# A helical minibinder against FosB

The starting design is an 88-residue minibinder that lays two helices across a long loop and an adjoining helix of the metallothiol transferase FosB from Shouchella clausii.

Target sequence: MVNGINHMTFSVSNMDKAVSFYKHVFMEAPLVLGEKTAYFTIGGTWLALNLQPDIDRKEIRQSYTHIAFSIEESQLDAFYTRLLEAGADILPGRKRQVETEGKSIYFRDPDGHLLEVHTGTLAERLAHYEKTAPDMLVNIDEQNKK

Starting binder: SKEIAQLEALWKKLNAQFEYAAGRYLYYQELHKIAIAAGDKANQKKYRAKQRKYFAQLQALSDKLNAVERRMIEVGGLEYYEEFMEKQ

Here is the predicted structure of the unmutated complex.
Amino acid sequence: MVNGINHMTFSVSNMDKAVSFYKHVFMEAPLVLGEKTAYFTIGGTWLALNLQPDIDRKEIRQSYTHIAFSIEESQLDAFYTRLLEAGADILPGRKRQVETEGKSIYFRDPDGHLLEVHTGTLAERLAHYEKTAPDMLVNIDEQNKK
Amino acid sequence: SKEIAQLEALWKKLNAQFEYAAGRYLYYQELHKIAIAAGDKANQKKYRAKQRKYFAQLQALSDKLNAVERRMIEVGGLEYYEEFMEKQ
């Protein structure tokens, strides 16, 4: 049985730049810092940065694949300010959800990895869908009760 | 119906405003990166303020667009809404 995410590994092109970004934005000092490797704890999860200077990053910068971290709504403005100070690419897009619980900020790290901070939970998202699409959820739930 | 046509027109107007504000936002984000690279503290502060301004406009326009889209679903149904969005 899988018990959770053990760690995440991000490939970075410049270790000093990446470490400075994660340290500033997440207010976390690295637990391990070397020329080719840095380890952080971000929201209780191990994040590894590994130096890989010579790869093409165009696809990474285009991809919608991302990690979302949990954040309290009261911390969003301070987090946004730290992103601005870091010169992050903070995405201007909107969610194409008619109505949803929670707020998000999407941004890219220096190497183009897409990240999100989000105030909501899966349980809240599911409860919201039950309110906004009740006929569809009722039909699905009837089959599941059998 | 006439209500659907009005909703589509409003949606298109709001979406154009959103796209304009997004363009302005990205412009100042790029200027901010340039100011960072140049060590230009005054312009860094200025361009952070501009980004914050347009980000707030994008959030407000997003809320309005979401409200219009909810009404589109109420009036025209989900299938209509999905077809409208696919064409955009």

Binder helix 1 follows the loop from target Asp89 to Arg94. Helix 2 runs from the helical patch around target Tyr80 and Leu84 to target Arg94, which pairs with the binder's Glu69. Below, residues belong to the binder unless assigned to the target. All structures and effects are computed, not measured, and come from comparing modelled interfaces.

## The target helix and the loop beside it

L26V/R52L is computed to be strongly unfavorable. Leu52 keeps contact with target Tyr80 but loses the arginine's salt bridge to target Asp77, hydrogen bond to target Thr81 and packing against target Leu84. The shorter Val26 hardly reaches target Pro92, so either mutation could be responsible.

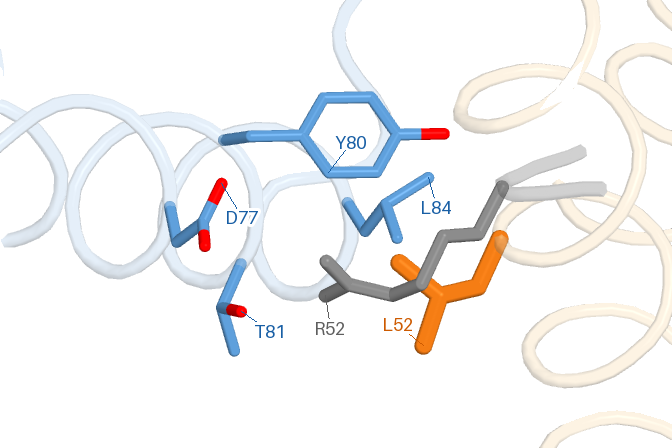
R52L beside target Asp77, Tyr80, Thr81 and Leu84, with the old side chain gray, the new one orange and target residues blue. Only one of the repeated predictions is pictured each time, with dashes for its possible hydrogen bonds; a bond that most other predictions lack is treated as absent in the text.

With Y25H/I36M/F55Y, predicted affinity increases, and this variant becomes the running best. His25 and Tyr55 preserve their predecessors' contacts, while Met36 rests on target Ala86 and Gly87, where isoleucine only grazed the glycine. Hydrogen bonds also appear farther along the loop, and no single mutation can take the credit.

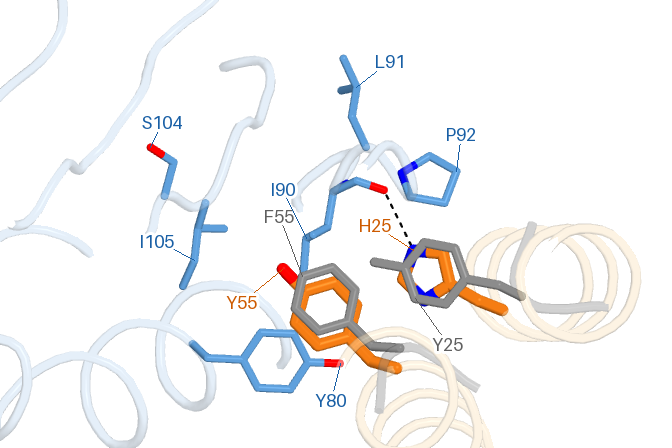
Y25H and F55Y near target Tyr80, Ile90 and Pro92.

K33L/Y55L/N66W is predicted to be severely deleterious, and the binder can no longer be placed reliably. Removing Lys33's salt bridge to target Asp89 and Asn66's hydrogen bonds to target Arg94 and Gln97 may loosen both ends of the loop, but there are no new contacts to interpret.

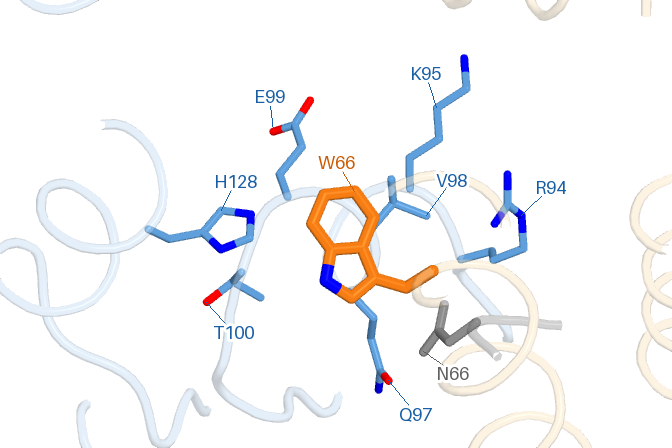
N66W with target Arg94, Gln97 and Val98.

Computed binding goes down with R52Q alone. Like leucine, glutamine retains target Tyr80 but gives up target Asp77, Thr81 and Leu84, suggesting that arginine's reach or charge matters here.

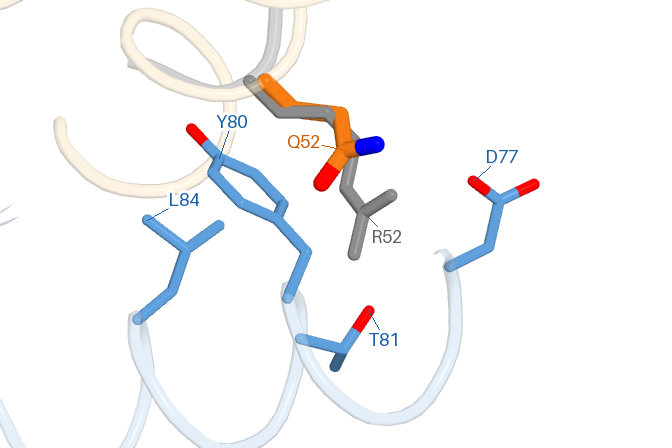
R52Q facing target Asp77, Tyr80, Thr81 and Leu84.

## Around target Arg94

N66D is predicted to be neutral and is not kept. Aspartate forms a salt bridge with target Arg94 in place of asparagine's hydrogen bonds to that residue and the target Gln97 backbone, apparently an even trade.

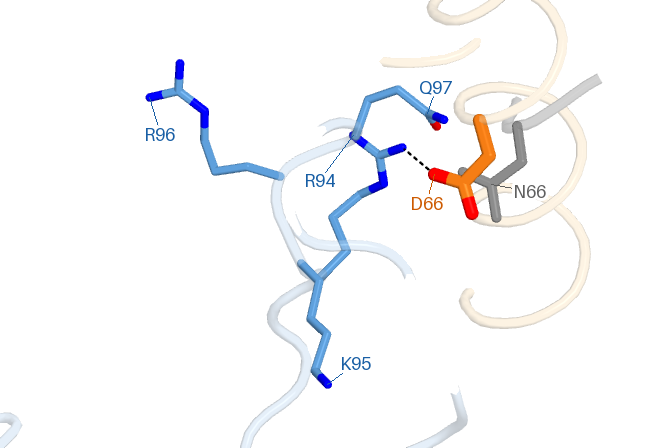
N66D along target Arg94 to Gln97.

H32S/E69Q/Y81W leaves predicted affinity about where it was, so the running best stands. Gln69 exchanges the salt bridge to target Arg94 for backbone hydrogen bonds at target Lys95 and Gln97, which may compensate. Trp81 lies against target Arg96 and Val98 instead of hydrogen bonding to the arginine, and Ser32 sheds only marginal contacts.

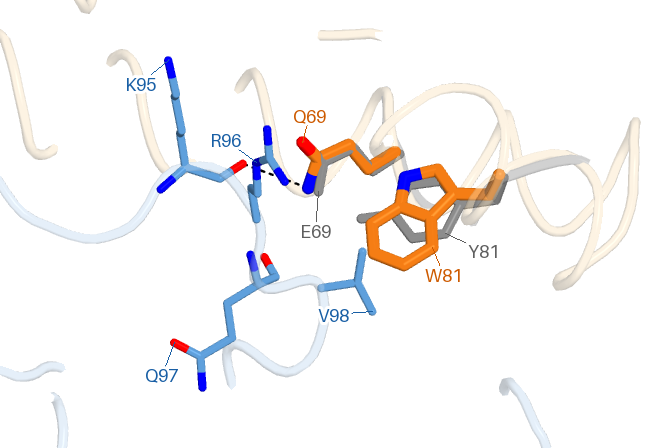
E69Q and Y81W near target Lys95 to Val98, with the old binder laid onto the new pose.

## The patch at target Tyr80 and Leu84

Computed binding is essentially unchanged by Q29V/R52I/L65D, which is set aside. Val29 loses a hydrogen bond to the target Ile90 backbone, and position 65 moves from target Arg94 to Lys95. Ile52 has no salt bridge but, unlike leucine or glutamine, still touches target Leu84. That contact may matter more than charge, although the accompanying mutations could mask a cost.

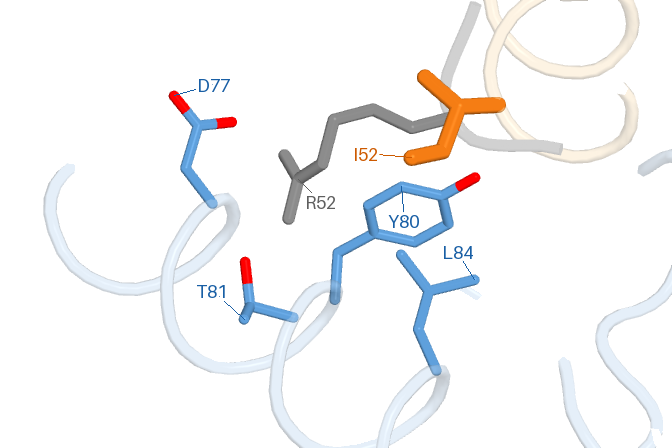
R52I with target Asp77, Tyr80, Thr81 and Leu84.

Q51M is computed to be slightly favorable and joins the running best. Methionine stays against target Leu84, and a backbone hydrogen bond with target Tyr80 appears. A nonpolar side chain plausibly suits the leucine better than an amide does. Nearby, His25 switches its hydrogen bond from the target Ile90 backbone to target Tyr80.

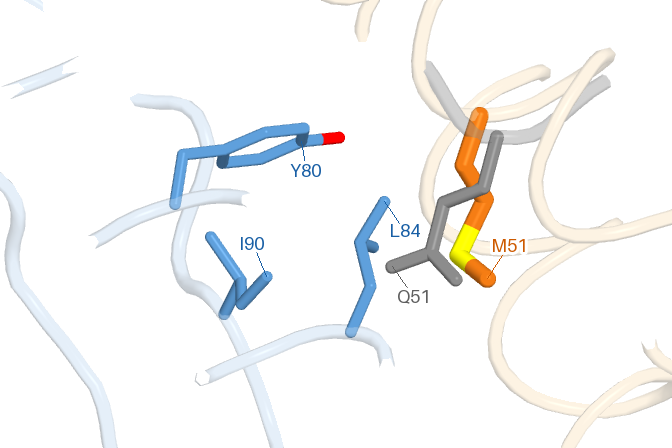
Q51M among target Tyr80, Leu84 and Ile90.

## Helix 3 and target Arg96

Predicted affinity holds steady with M85Y. The ring leans on target Arg96 just as methionine does, without finding a new partner.

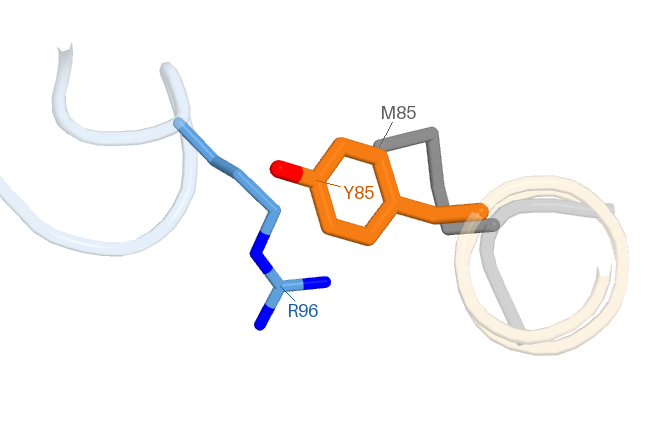
M85Y next to target Arg96.

M85W is also predicted to be neutral, and Met85 stays. The larger indole reaches target Lys95 as well as Arg96, so extra surface at this edge seems to offer little.

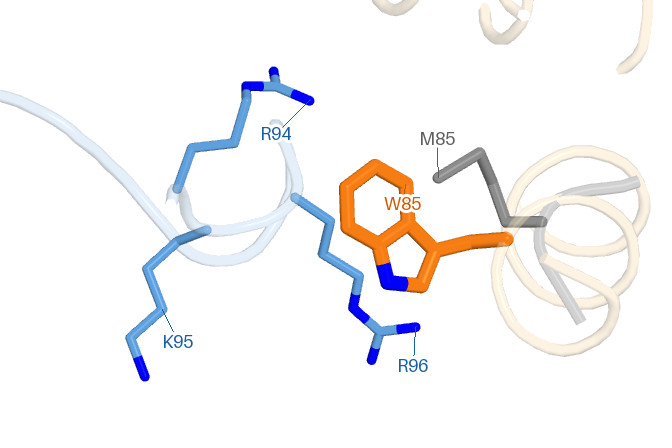
M85W beside target Arg94, Lys95 and Arg96.

## Helix 1 along the target loop

H25F makes no appreciable difference to computed binding and is not carried forward. Phenylalanine loses the hydrogen bond to target Tyr80 but covers target Pro92 in addition to Ile90, perhaps balancing a polar loss with a nonpolar gain.

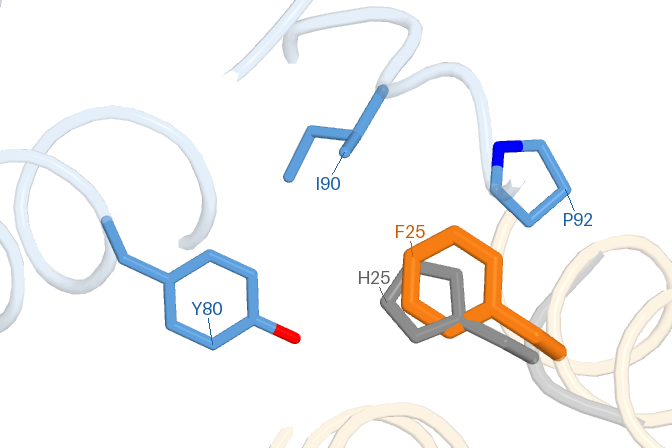
H25F among target Tyr80, Ile90 and Pro92.

Predicted affinity increases slightly with K12I/A22D, the new running best. Asp22 keeps alanine's contact with target Pro92 and adds a hydrogen bond to the target Gly93 backbone, while Asp63 gains a salt bridge to target Lys103. Position 12 has no stable target contact either way, making Asp22 the likelier, though unproven, contributor.

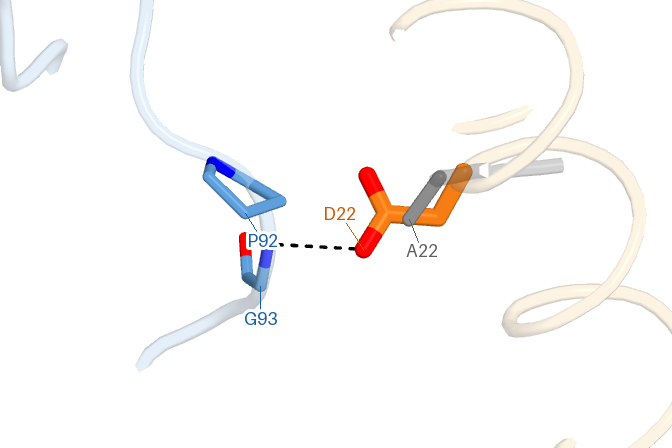
A22D at target Pro92 and Gly93.

D22E/H32N/R48M is computed to be unfavorable. Glu22, one methylene longer, loses the backbone hydrogen bond and merely brushes the loop. Met48 keeps target Leu84 but drops the arginine's contact with target Glu85, while position 32 remains peripheral.

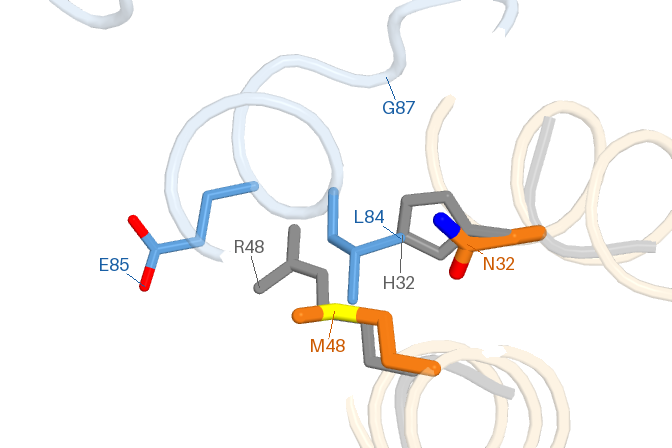
R48M and H32N near target Leu84, Glu85 and Gly87.

Computed binding also goes down with D22A/H25Y/R48M. Tyr25 regains its hydrogen bond to the target Ile90 backbone, but Ala22 cannot make the one to target Gly93, and Met48 again misses target Glu85. Both variants replace Asp22 and Arg48 together, so their contributions cannot be separated.

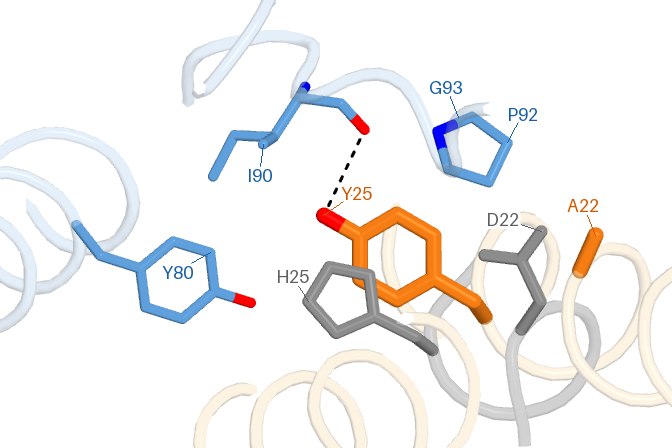
H25Y and D22A with target Tyr80, Ile90, Pro92 and Gly93.

## The charged ends of the target loop

For K33H/E69Y, predicted affinity decreases. The salt bridges to target Asp89 and Arg94 both disappear and the binder shifts, with His33 hydrogen bonding to the backbone at target Gly87 and Ala88, and Tyr69 meeting target Val98. The two charge pairs probably help hold the helices in register.

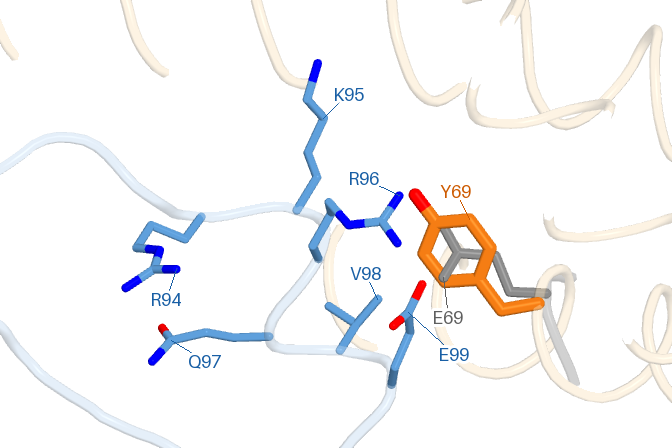
E69Y along target Arg94 to Glu99.

Q29W/K33Y/L65E is predicted to be highly deleterious, leaving no trustworthy binding mode. Bulky rings replace the side chains that bond to target Asp89 and the target Ile90 backbone, and a carboxylate replaces the leucine against target Arg94. Crowding and lost polar contacts are plausible causes.

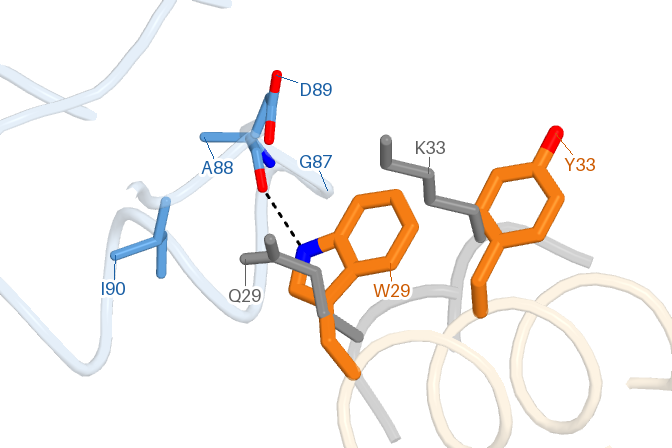
Q29W and K33Y with target Gly87 to Ile90.

Computed binding goes down sharply with Q17K/D63R/R70K. Arg63 abandons the salt bridge to target Lys103 and may be repelled by it, while Lys70 touches target Gln97 without arginine's hydrogen bond. Lys17 stays off the interface, although added positive charge may suit this basic region poorly.

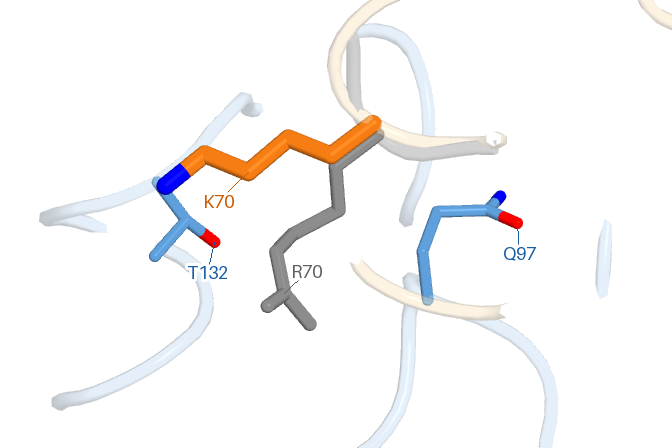
R70K near target Gln97 and Thr132, with the old binder laid onto the new pose.

S62D is predicted to be neutral and is not adopted. Serine only skims target Arg94, whereas aspartate forms a salt bridge with it. As with N66D, a second acid may add little to an arginine already paired with Glu69.

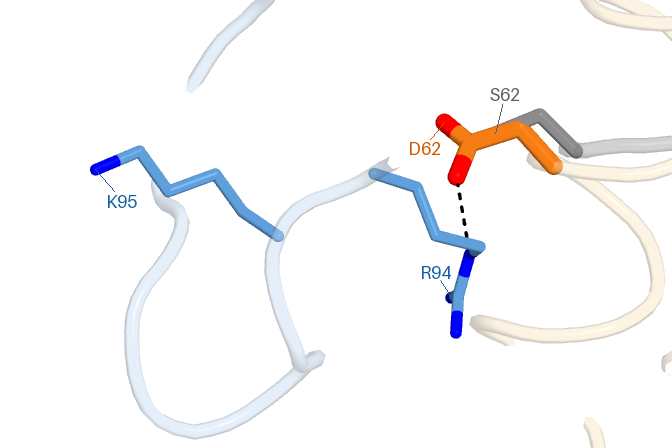
S62D beside target Arg94 and Lys95.

## Helix 2 against the target helix

The double reversion M51Q/Y55F is computed to be unfavorable. Direct contacts do not explain this, since both positions keep their partners and Phe55 adds target Ile90. The cause may lie in the hydrogen bonds lost elsewhere, from Asp22 to target Gly93 and from His25 to target Tyr80.

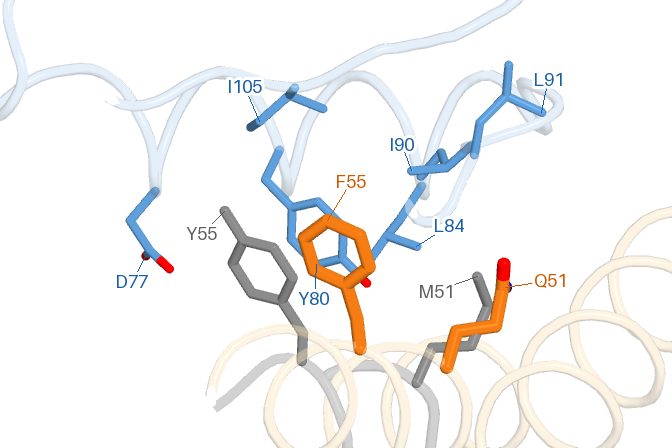
Y55F and M51Q near target Asp77, Tyr80, Leu84 and Ile90.

## The whole interface

The best design overall carries K12I/A22D/Y25H/I36M/Q51M/F55Y. Its interface is modelled with confidence, and its predicted binding is far better than that of the start.

Final binder: SKEIAQLEALWIKLNAQFEYADGRHLYYQELHKIAMAAGDKANQKKYRAKMRKYYAQLQALSDKLNAVERRMIEVGGLEYYEEFMEKQ

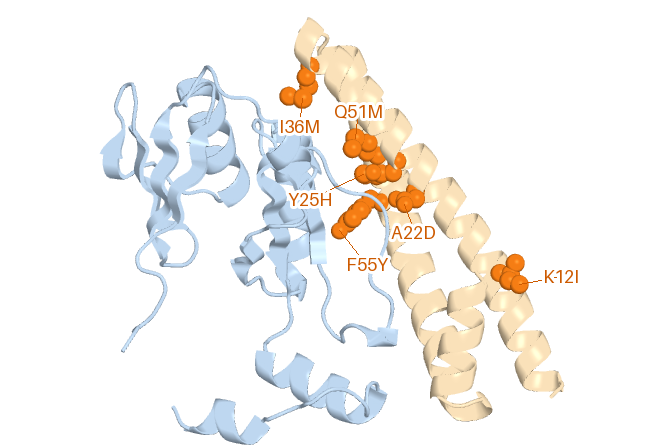
The final complex, with the target pale blue, the binder pale orange and side chains that differ from the start as orange spheres.

The predictions favor a binder that follows the target loop with polar groups for its backbone: a short carboxylate at 22 for target Gly93 and, less strictly, an amide at 29 for target Ile90. At target Tyr80 and Leu84 they favor rings at 25 and 55, methionine at 51, and a side chain at 52 that reaches the leucine, with Arg48 alongside at target Glu85.

Around these contacts they favor complementary charges, with Lys33, Asp63 and Glu69 facing target Asp89, Lys103 and Arg94 respectively, although that evidence comes from combined mutations and a hydrogen-bonding glutamine is tolerated at 69. Extra acids near target Arg94 and larger rings at 85 bring no computed gain. The changes to avoid are glutamine at 52 and combinations that remove Lys33, reverse the charge at 63, or replace Asp22 and Arg48 together.